Scientist: The target is an ester cyclase, and the starting design is a 66-residue minibinder.

Target sequence: MGVEENKATVQMFYDEVLNRGNLDVIDKMTAENYVDHTAPPGMPPGREGEKQWFTMLRAAFPDGQTTIDDIIAEGDKVAVRATMTGTHQGDFMGIPATGKPVTISGIDVTRFHEGQSVEHWGQWDMAALMQQLGVAPPPPQALETPEESETPEESENE

Starting design: MSRKELERLLQAFLFYIHFQGIKPWDEEAMEEAKEFIKFNKLTKEEAKLFIKMFKEAAEEEKERSR

In silico complex, binder last:
């Protein structure tokens, strides 16, 4: 069944590419004319752009680890909810290494054809990443720490 | 800050709005640029150059996207 094979391919991609930096598997798993709708401007099209993106990402976060939190598949698509952690130890998009730890989450949706990925949509919290690196301002609602459970439910007792 | 440092900051800014789903030619992108300039404490001259480079990059991307 294509669904289970596609899920296994996605899990292997996370393990080999994201977590081990083994970019050679992209040549097997990703179609040459692959389309990534969320690729930053200026990346080459296709499989080559994917390789360049992950090359940069591994150099910037050599200890980066991405954990699959949920994986769901139907038809020719696989959706993953994931969390990435790492330490900023190399150049990332022109930002010199800051040494700061990062944690971001996201969702990847990948479309498959004949066992290869052909199309991708991603929504990763890169704003949070840039904020954690100290390059972008924190969001306005981050005025107090939420760690003390200062939730709206406690405010309702007033 | 040097011109090269401003170019790097522009790339960071363009990434920042890209992943928020903001097109660089939208009015929202200019509002974000102003906050970004303020946060990074650019001088008046640095801000002027940054905005110029941002507008050029936005126009180039708009032409490619049609």
């Amino acid at each position: 069944m294509g669904v289970e094979e596609n899920k296994a391919t996605v899990q292997m991609f996370y393990d080999e590419v994201l977590n081990r930096g083994n970019l050679d598997v992209i040549d097997k798993m990703t179609a040459e004319n692959y389309v990534d709708h969320t690729a930053p401007p200026g990346m080459p099209p296709g499989r080559e752009g994917e390789k360049q993106w992950f090359t940069m990402l591994r150099a910037a976060f050599p200890d980066g680890q991405t954990t699959i939190d949920d994986i769901i598949a139907e038809g020719d698509k696989v959706a993953v909810r994931a969390t990435m952690t790492g330490t900023h130890q190399g150049d990332f998009m022109g930002i010199p290494a800051t040494g700061k730890p990062v944690t971001i989450s996201g969702i990847d949706v990948t479309r498959f054809h004949e066992g290869q990925s052909v199309e991708h949509w991603g929504q990763w919290d890169m704003a949070a990443l840039m904020q954690q690196l100290g390059v972008a301002p924190p969001p306005p609602q981050a005025l107090e720490t939420p760690e003390e459970s200062e939730t709206p439910e406690e405010s309702e007792n007033e | 800050m040097s011109r090269k440092e401003l170019e790097r900051l522009l790339q960071a800014f363009l990434f920042y709005i890209h992943f928020q789903g903001i097109k660089p030619w939208d009015e929202e992108a200019m509002e974000e640029a102003k906050e970004f300039i303020k946060f990074n404490k650019l001088t008046k001259e640095e801000a002027k150059l940054f905005i110029k480079m941002f507008k050029e990059a936005a126009e180039e991307e708009k032409e490619r996207s049609r």

How does the binder sit?

Colleague: Every structure and binding effect here is a computed prediction, with no measurement behind it. Two helices make most of the interface. On binder helix 1, Phe15 reaches target Pro40, Trp53 and Met93, Tyr16 meets target Ala127, Met130 and Ala136, and His18 and Phe19 lie by the target's Pro40 loop. Helix 2 sets Phe36, Phe39 and Asn40 against the target loop from Gly134 to Pro137.

Scientist: What do His18Tyr and Phe39Ile do together in the binder?

Colleague: They are predicted to impair binding. His18 hydrogen-bonds to the target backbone at Thr38 and Ala39, while Phe39 covers target Gly134 through Pro137. The variant has no reliable placement, so its contacts are unknown, and neither change can be blamed alone.

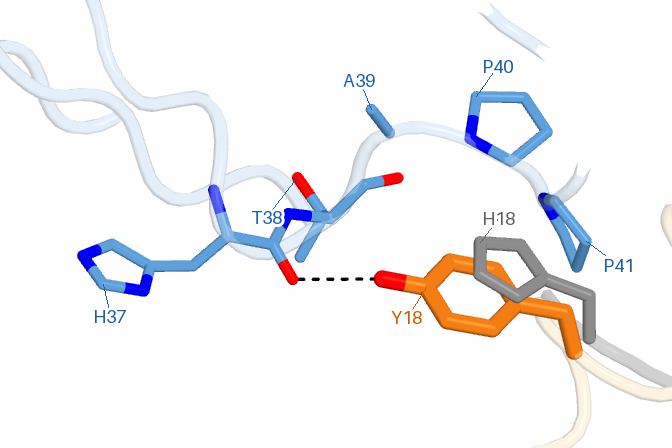
His18Tyr beside target His37 to Pro41, with the old side chain gray, the new one orange and target residues blue. Dashes in these pictures mark polar contacts in a single prediction; the text counts only contacts that most of the models share.

Scientist: And Phe39Met by itself?

Colleague: Predicted binding is impaired, and how this variant docks is uncertain. Methionine is hydrophobic but flexible, so it may cover the target loop less well than a flat ring.

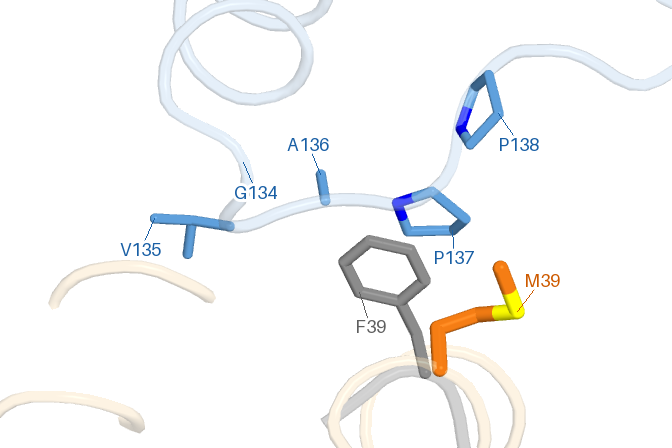
Phe39Met, overlaid on the earlier pose, beside target Gly134 to Pro138.

Scientist: What about Arg64Ala?

Colleague: Predicted binding is essentially unchanged. Neither side chain keeps a lasting contact with the target from this spot on helix 3. The starting design remains the running best.

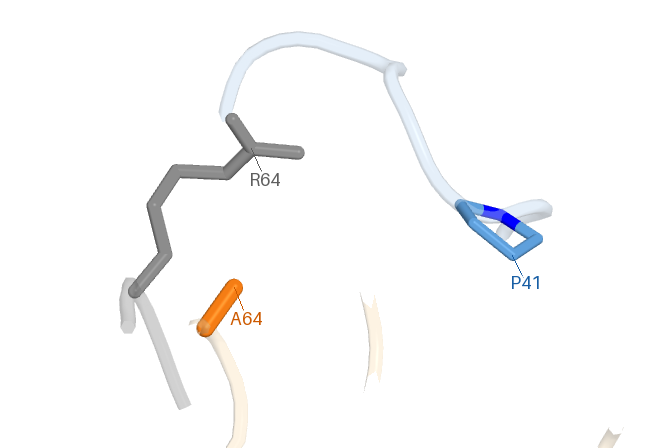
Arg64Ala with target Pro41.

Scientist: How does Phe19Arg with Glu61Arg fare?

Colleague: The pair is predicted to impair binding. Phe19 rests on target Pro40 and Met126, and Glu61 on target Pro41. Long, positive side chains may suit this nonpolar surface poorly, but the variant cannot be placed well enough to tell.

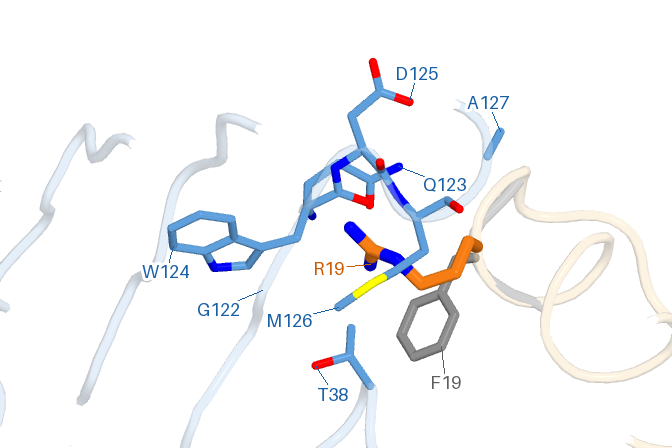
Phe19Arg, overlaid on the earlier pose, with target Thr38 and Gly122 to Ala127.

Scientist: And Arg8Lys with Phe39Leu?

Colleague: This variant is expected to impair binding too. Arg8 hydrogen-bonds to the backbone of target Gly94, and the new pose is too uncertain to show whether lysine does. Leucine also removes the ring at 39, so either change could be responsible.

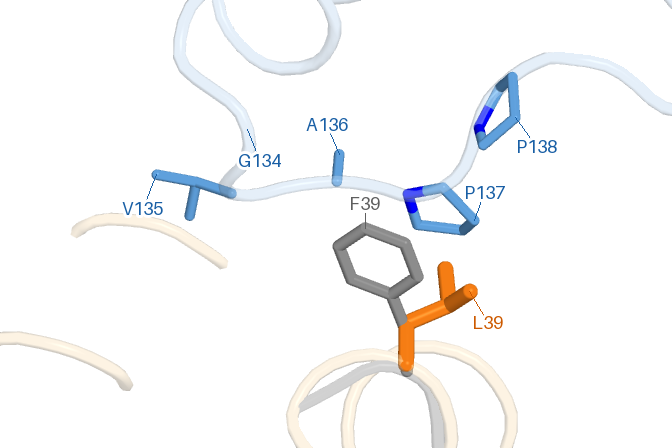
Phe39Leu, overlaid on the earlier pose, beside target Gly134 to Pro138.

Scientist: What comes of Phe19Ser with Phe36Trp?

Colleague: They are predicted to improve binding greatly, and both enter the running best. Ser19 keeps phenylalanine's contact with target Met126 but gives up Pro40. Trp36 retains target Val135 and Ala136 and adds Pro137, plausibly because its larger ring spans more of the loop. Elsewhere, binder Phe39 gains target Pro138, and binder Glu61 leaves target Pro41. The credit cannot be divided between the two changes.

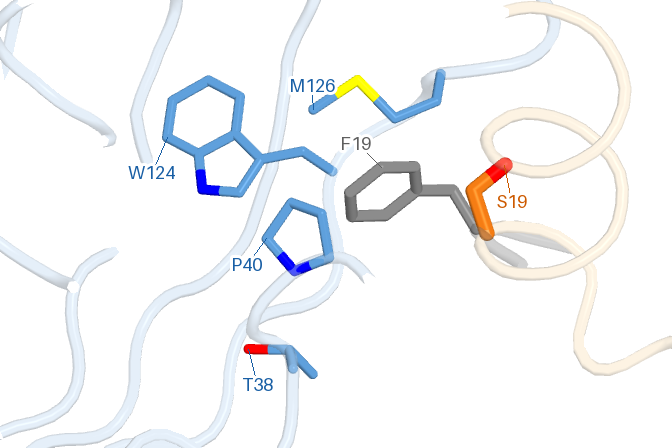
Phe19Ser with target Thr38, Pro40, Trp124 and Met126.

Scientist: From there, what does Trp36Gln do?

Colleague: It severely impairs predicted binding. Tryptophan lies along target Val135 to Pro137, whereas the glutamine variant has no dependable pose. That suggests this loop needs a broad hydrophobic partner, which a polar amide cannot supply.

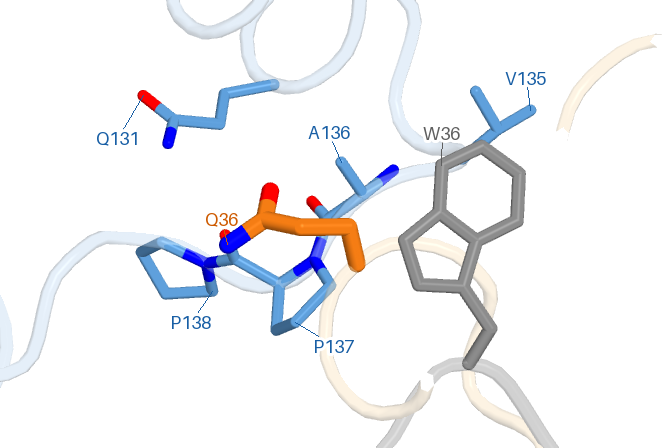
Trp36Gln, overlaid on the earlier pose, with target Gln131 and Val135 to Pro138.

Scientist: How about Gln11Glu?

Colleague: Predicted binding stays level, so Gln11 stays. Glutamate keeps the contact with target Met93 and adds Gly94, to no evident benefit.

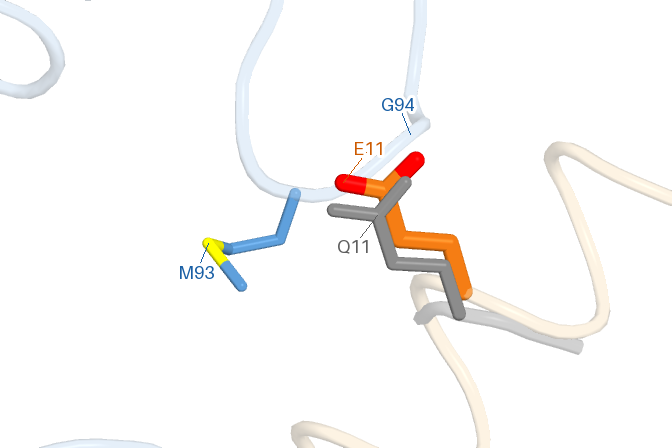
Gln11Glu beside target Met93 and Gly94.

Scientist: And His18Trp?

Colleague: It is predicted to improve binding and joins the running best. By this stage His18 touches only target Pro41, while tryptophan spreads over Ala39, Pro40 and Pro41. Aromatic faces often sit well against proline rings, which may explain the gain, even though binder Phe15 loses contact with target Pro40.

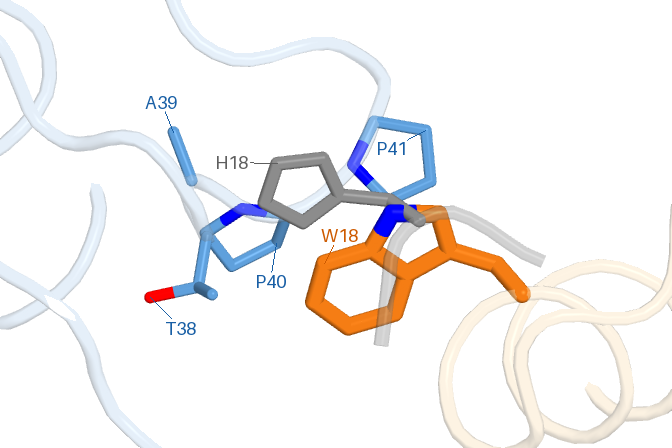
His18Trp beside target Thr38 to Pro41.

Scientist: With Trp18 in place, what does Gln11Glu do?

Colleague: Again it makes no real difference to predicted binding and is left behind. Both side chains touch target Met93 and Gly94, so a negative charge seems tolerated here.

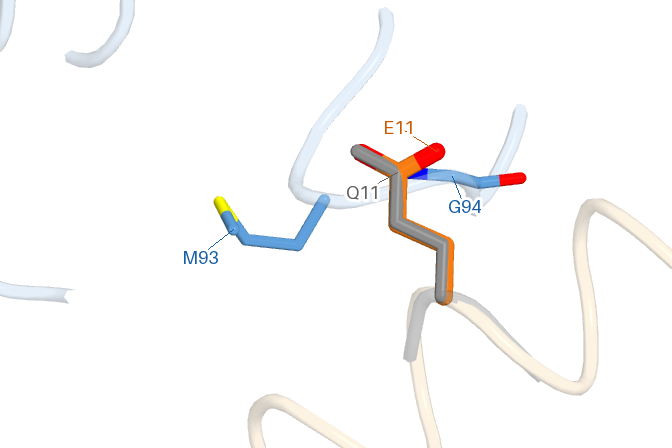
Gln11Glu with target Met93 and Gly94.

Scientist: What about Trp18Tyr with Trp36Phe?

Colleague: Together they are predicted to impair binding sharply. Tyr18 keeps target Pro40 and Pro41, loses Ala39 and hydrogen-bonds to the Thr38 backbone. The binder shifts, and Phe36 holds none of tryptophan's contacts with target Val135 to Pro137. Smaller rings at both sites may weaken the grip, though their effects are not separated.

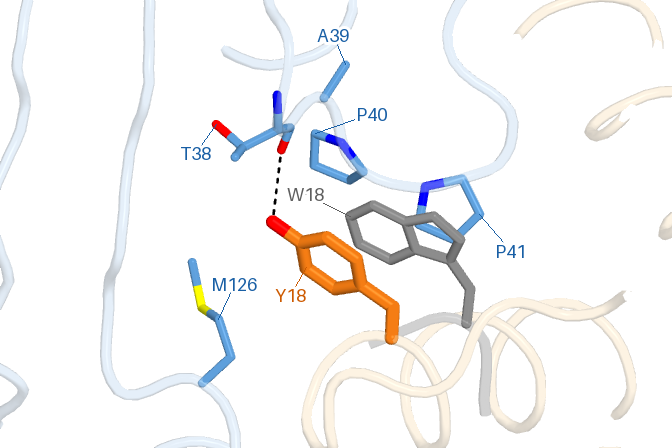
Trp18Tyr with target Thr38 to Pro41 and Met126.

Scientist: And Gln11Leu?

Colleague: That change impairs predicted binding. Leucine still meets target Met93 but loses Gly94, and a hydrogen bond between the backbones of binder Ala12 and target Met93 disappears. Since glutamine and glutamate perform alike, a polar, unbranched stalk may fit better beside this loop's backbone.

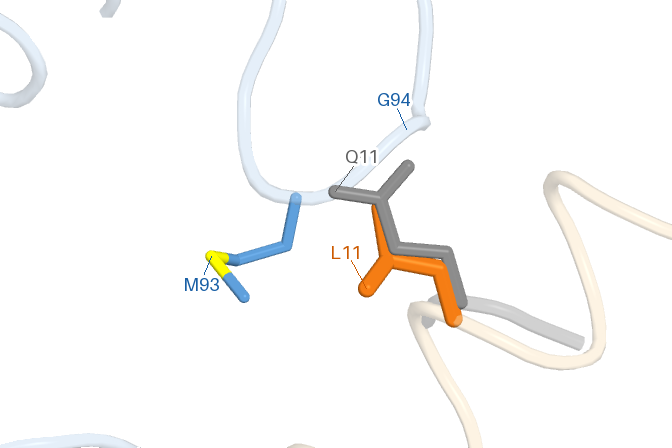
Gln11Leu beside target Met93 and Gly94.

Scientist: What happens with Lys62Arg?

Colleague: Binding is predicted to stay much the same, and lysine is retained. The swap preserves the charge at a helix 3 position where neither residue consistently reaches the target.

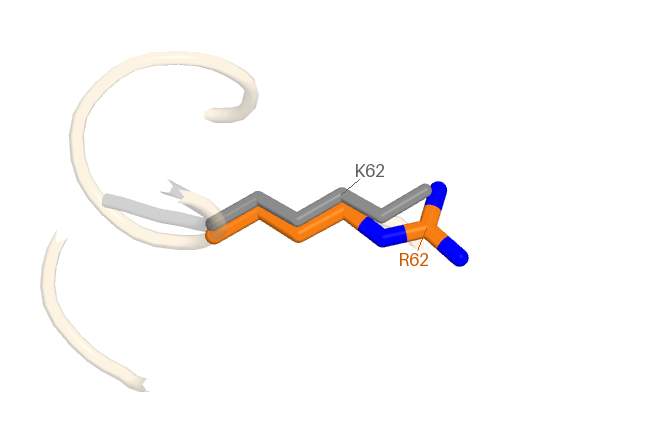
Lys62Arg, with no target residue near enough to draw.

Scientist: How do Ala12Trp and Trp36Lys fare together?

Colleague: They are expected to impair binding greatly. Ala12 touches target Ile95, while Trp12 also reaches Met130 and Val135 to Pro138 but lacks the backbone bond to Met93. Lys36 only grazes target Pro137. The binder moves, gaining contacts from its Leu14, Trp18 and Arg64 to target Pro41, Met126 and Met43, respectively. However, binder Phe15 loses target Trp53 and Met126, and binder Tyr16 loses target Ala127. The new contacts apparently cannot make up for the displaced ones, whichever change is at fault.

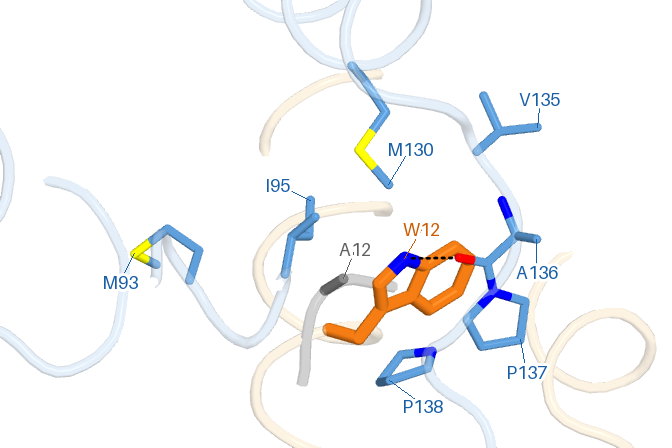
Ala12Trp with target Met93, Ile95, Met130 and Val135 to Pro138.

Scientist: And Trp18Tyr with Ser19Gln?

Colleague: Predicted binding is heavily impaired. Tyr18 stays on target Pro40 and Pro41 but trades packing against Ala39 for a hydrogen bond to its backbone. Gln19 touches target Met126, as serine does. A smaller ring at 18 or more bulk at 19 might matter, but the contacts do not explain so large a loss.

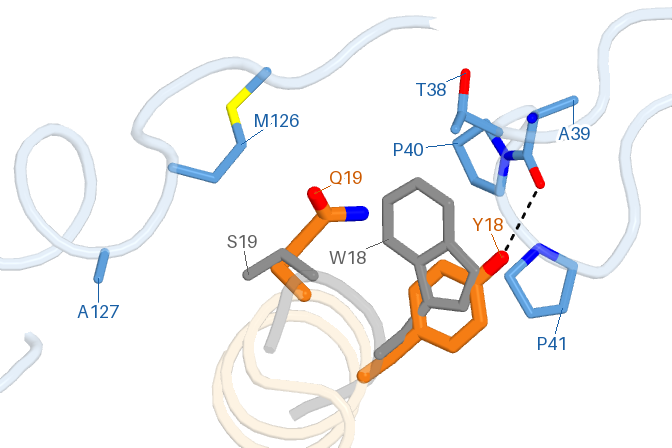
Trp18Tyr and Ser19Gln with target Thr38 to Pro41, Met126 and Ala127.

Scientist: What does Glu61Met do?

Colleague: It is predicted to be about neutral and is not kept. Glu61 no longer has a stable contact with the target, and methionine makes none either.

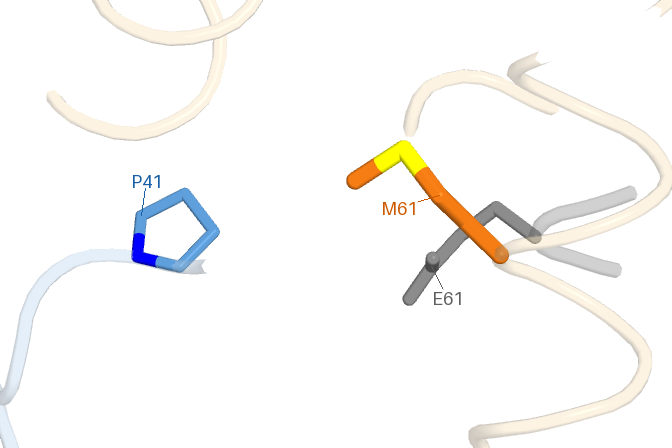
Glu61Met with target Pro41.

Scientist: How about Asn40His?

Colleague: It improves predicted binding and becomes part of the running best. Histidine preserves asparagine's hydrogen bond to the backbone of target Val135 and also nestles against that residue. The ring probably helps by adding surface while keeping the polar link.

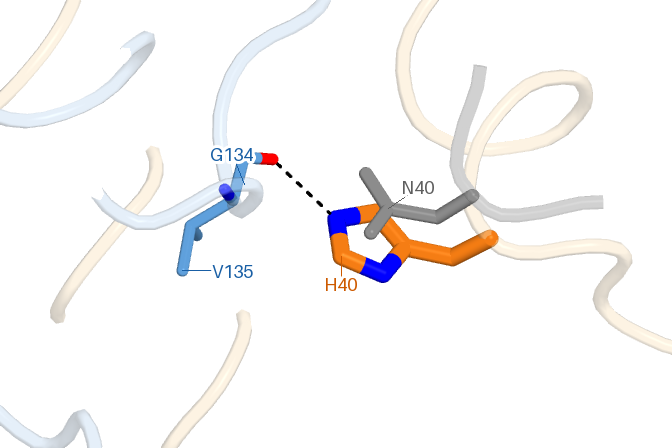
Asn40His beside target Gly134 and Val135.

Scientist: And Phe15Ile?

Colleague: The change is predicted to impair binding. Phe15 sits among target Trp53, Phe92, Met93, Met126 and Met130. Isoleucine keeps the methionines but loses the aromatic partners, probably because it is shorter and has no ring. Binder Arg8 gains target Pro96, and binder Gln11 hydrogen-bonds to the target Met93 backbone, without offsetting the loss.

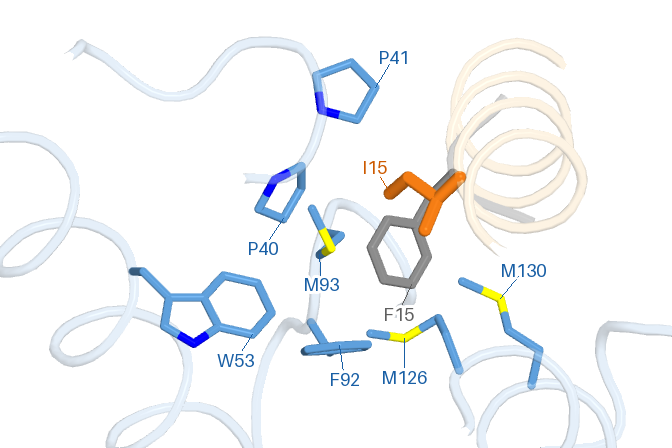
Phe15Ile with target Trp53, Phe92, Met93, Met126 and Met130.

Scientist: Which design comes out best overall?

Colleague: The one carrying His18Trp, Phe19Ser, Phe36Trp and Asn40His, which together are predicted to improve binding greatly over the start.

Its sequence is: MSRKELERLLQAFLFYIWSQGIKPWDEEAMEEAKEWIKFHKLTKEEAKLFIKMFKEAAEEEKERSR

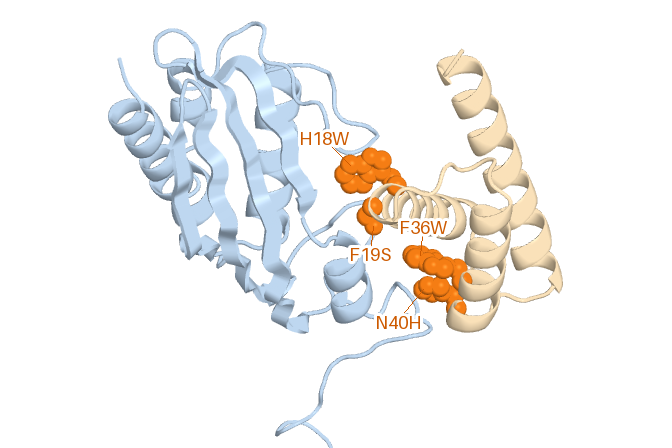
The whole final complex, with the target pale blue, the binder pale orange and side chains that differ from the start as orange spheres.

Scientist: So what does this target want from a binder?

Colleague: The predictions favor aromatic side chains against its nonpolar surface. Binder Phe15 occupies the cluster of methionines and aromatics, Trp18 covers target Ala39 to Pro41, and Trp36 and Phe39 lie along the loop around target Ala136. Binder His40 adds both packing and a hydrogen bond to that loop's backbone. Tyr16 also contributes contacts, though no variant tests it.

They also favor glutamine or glutamate over leucine at binder position 11. Small residues at 12 and 19 look suitable, but that evidence comes only from paired changes, as does the case against tyrosine at 18. Above all, the predictions argue against removing the rings at 15, 36 and 39, and they show little to gain from the single changes tried on helix 3.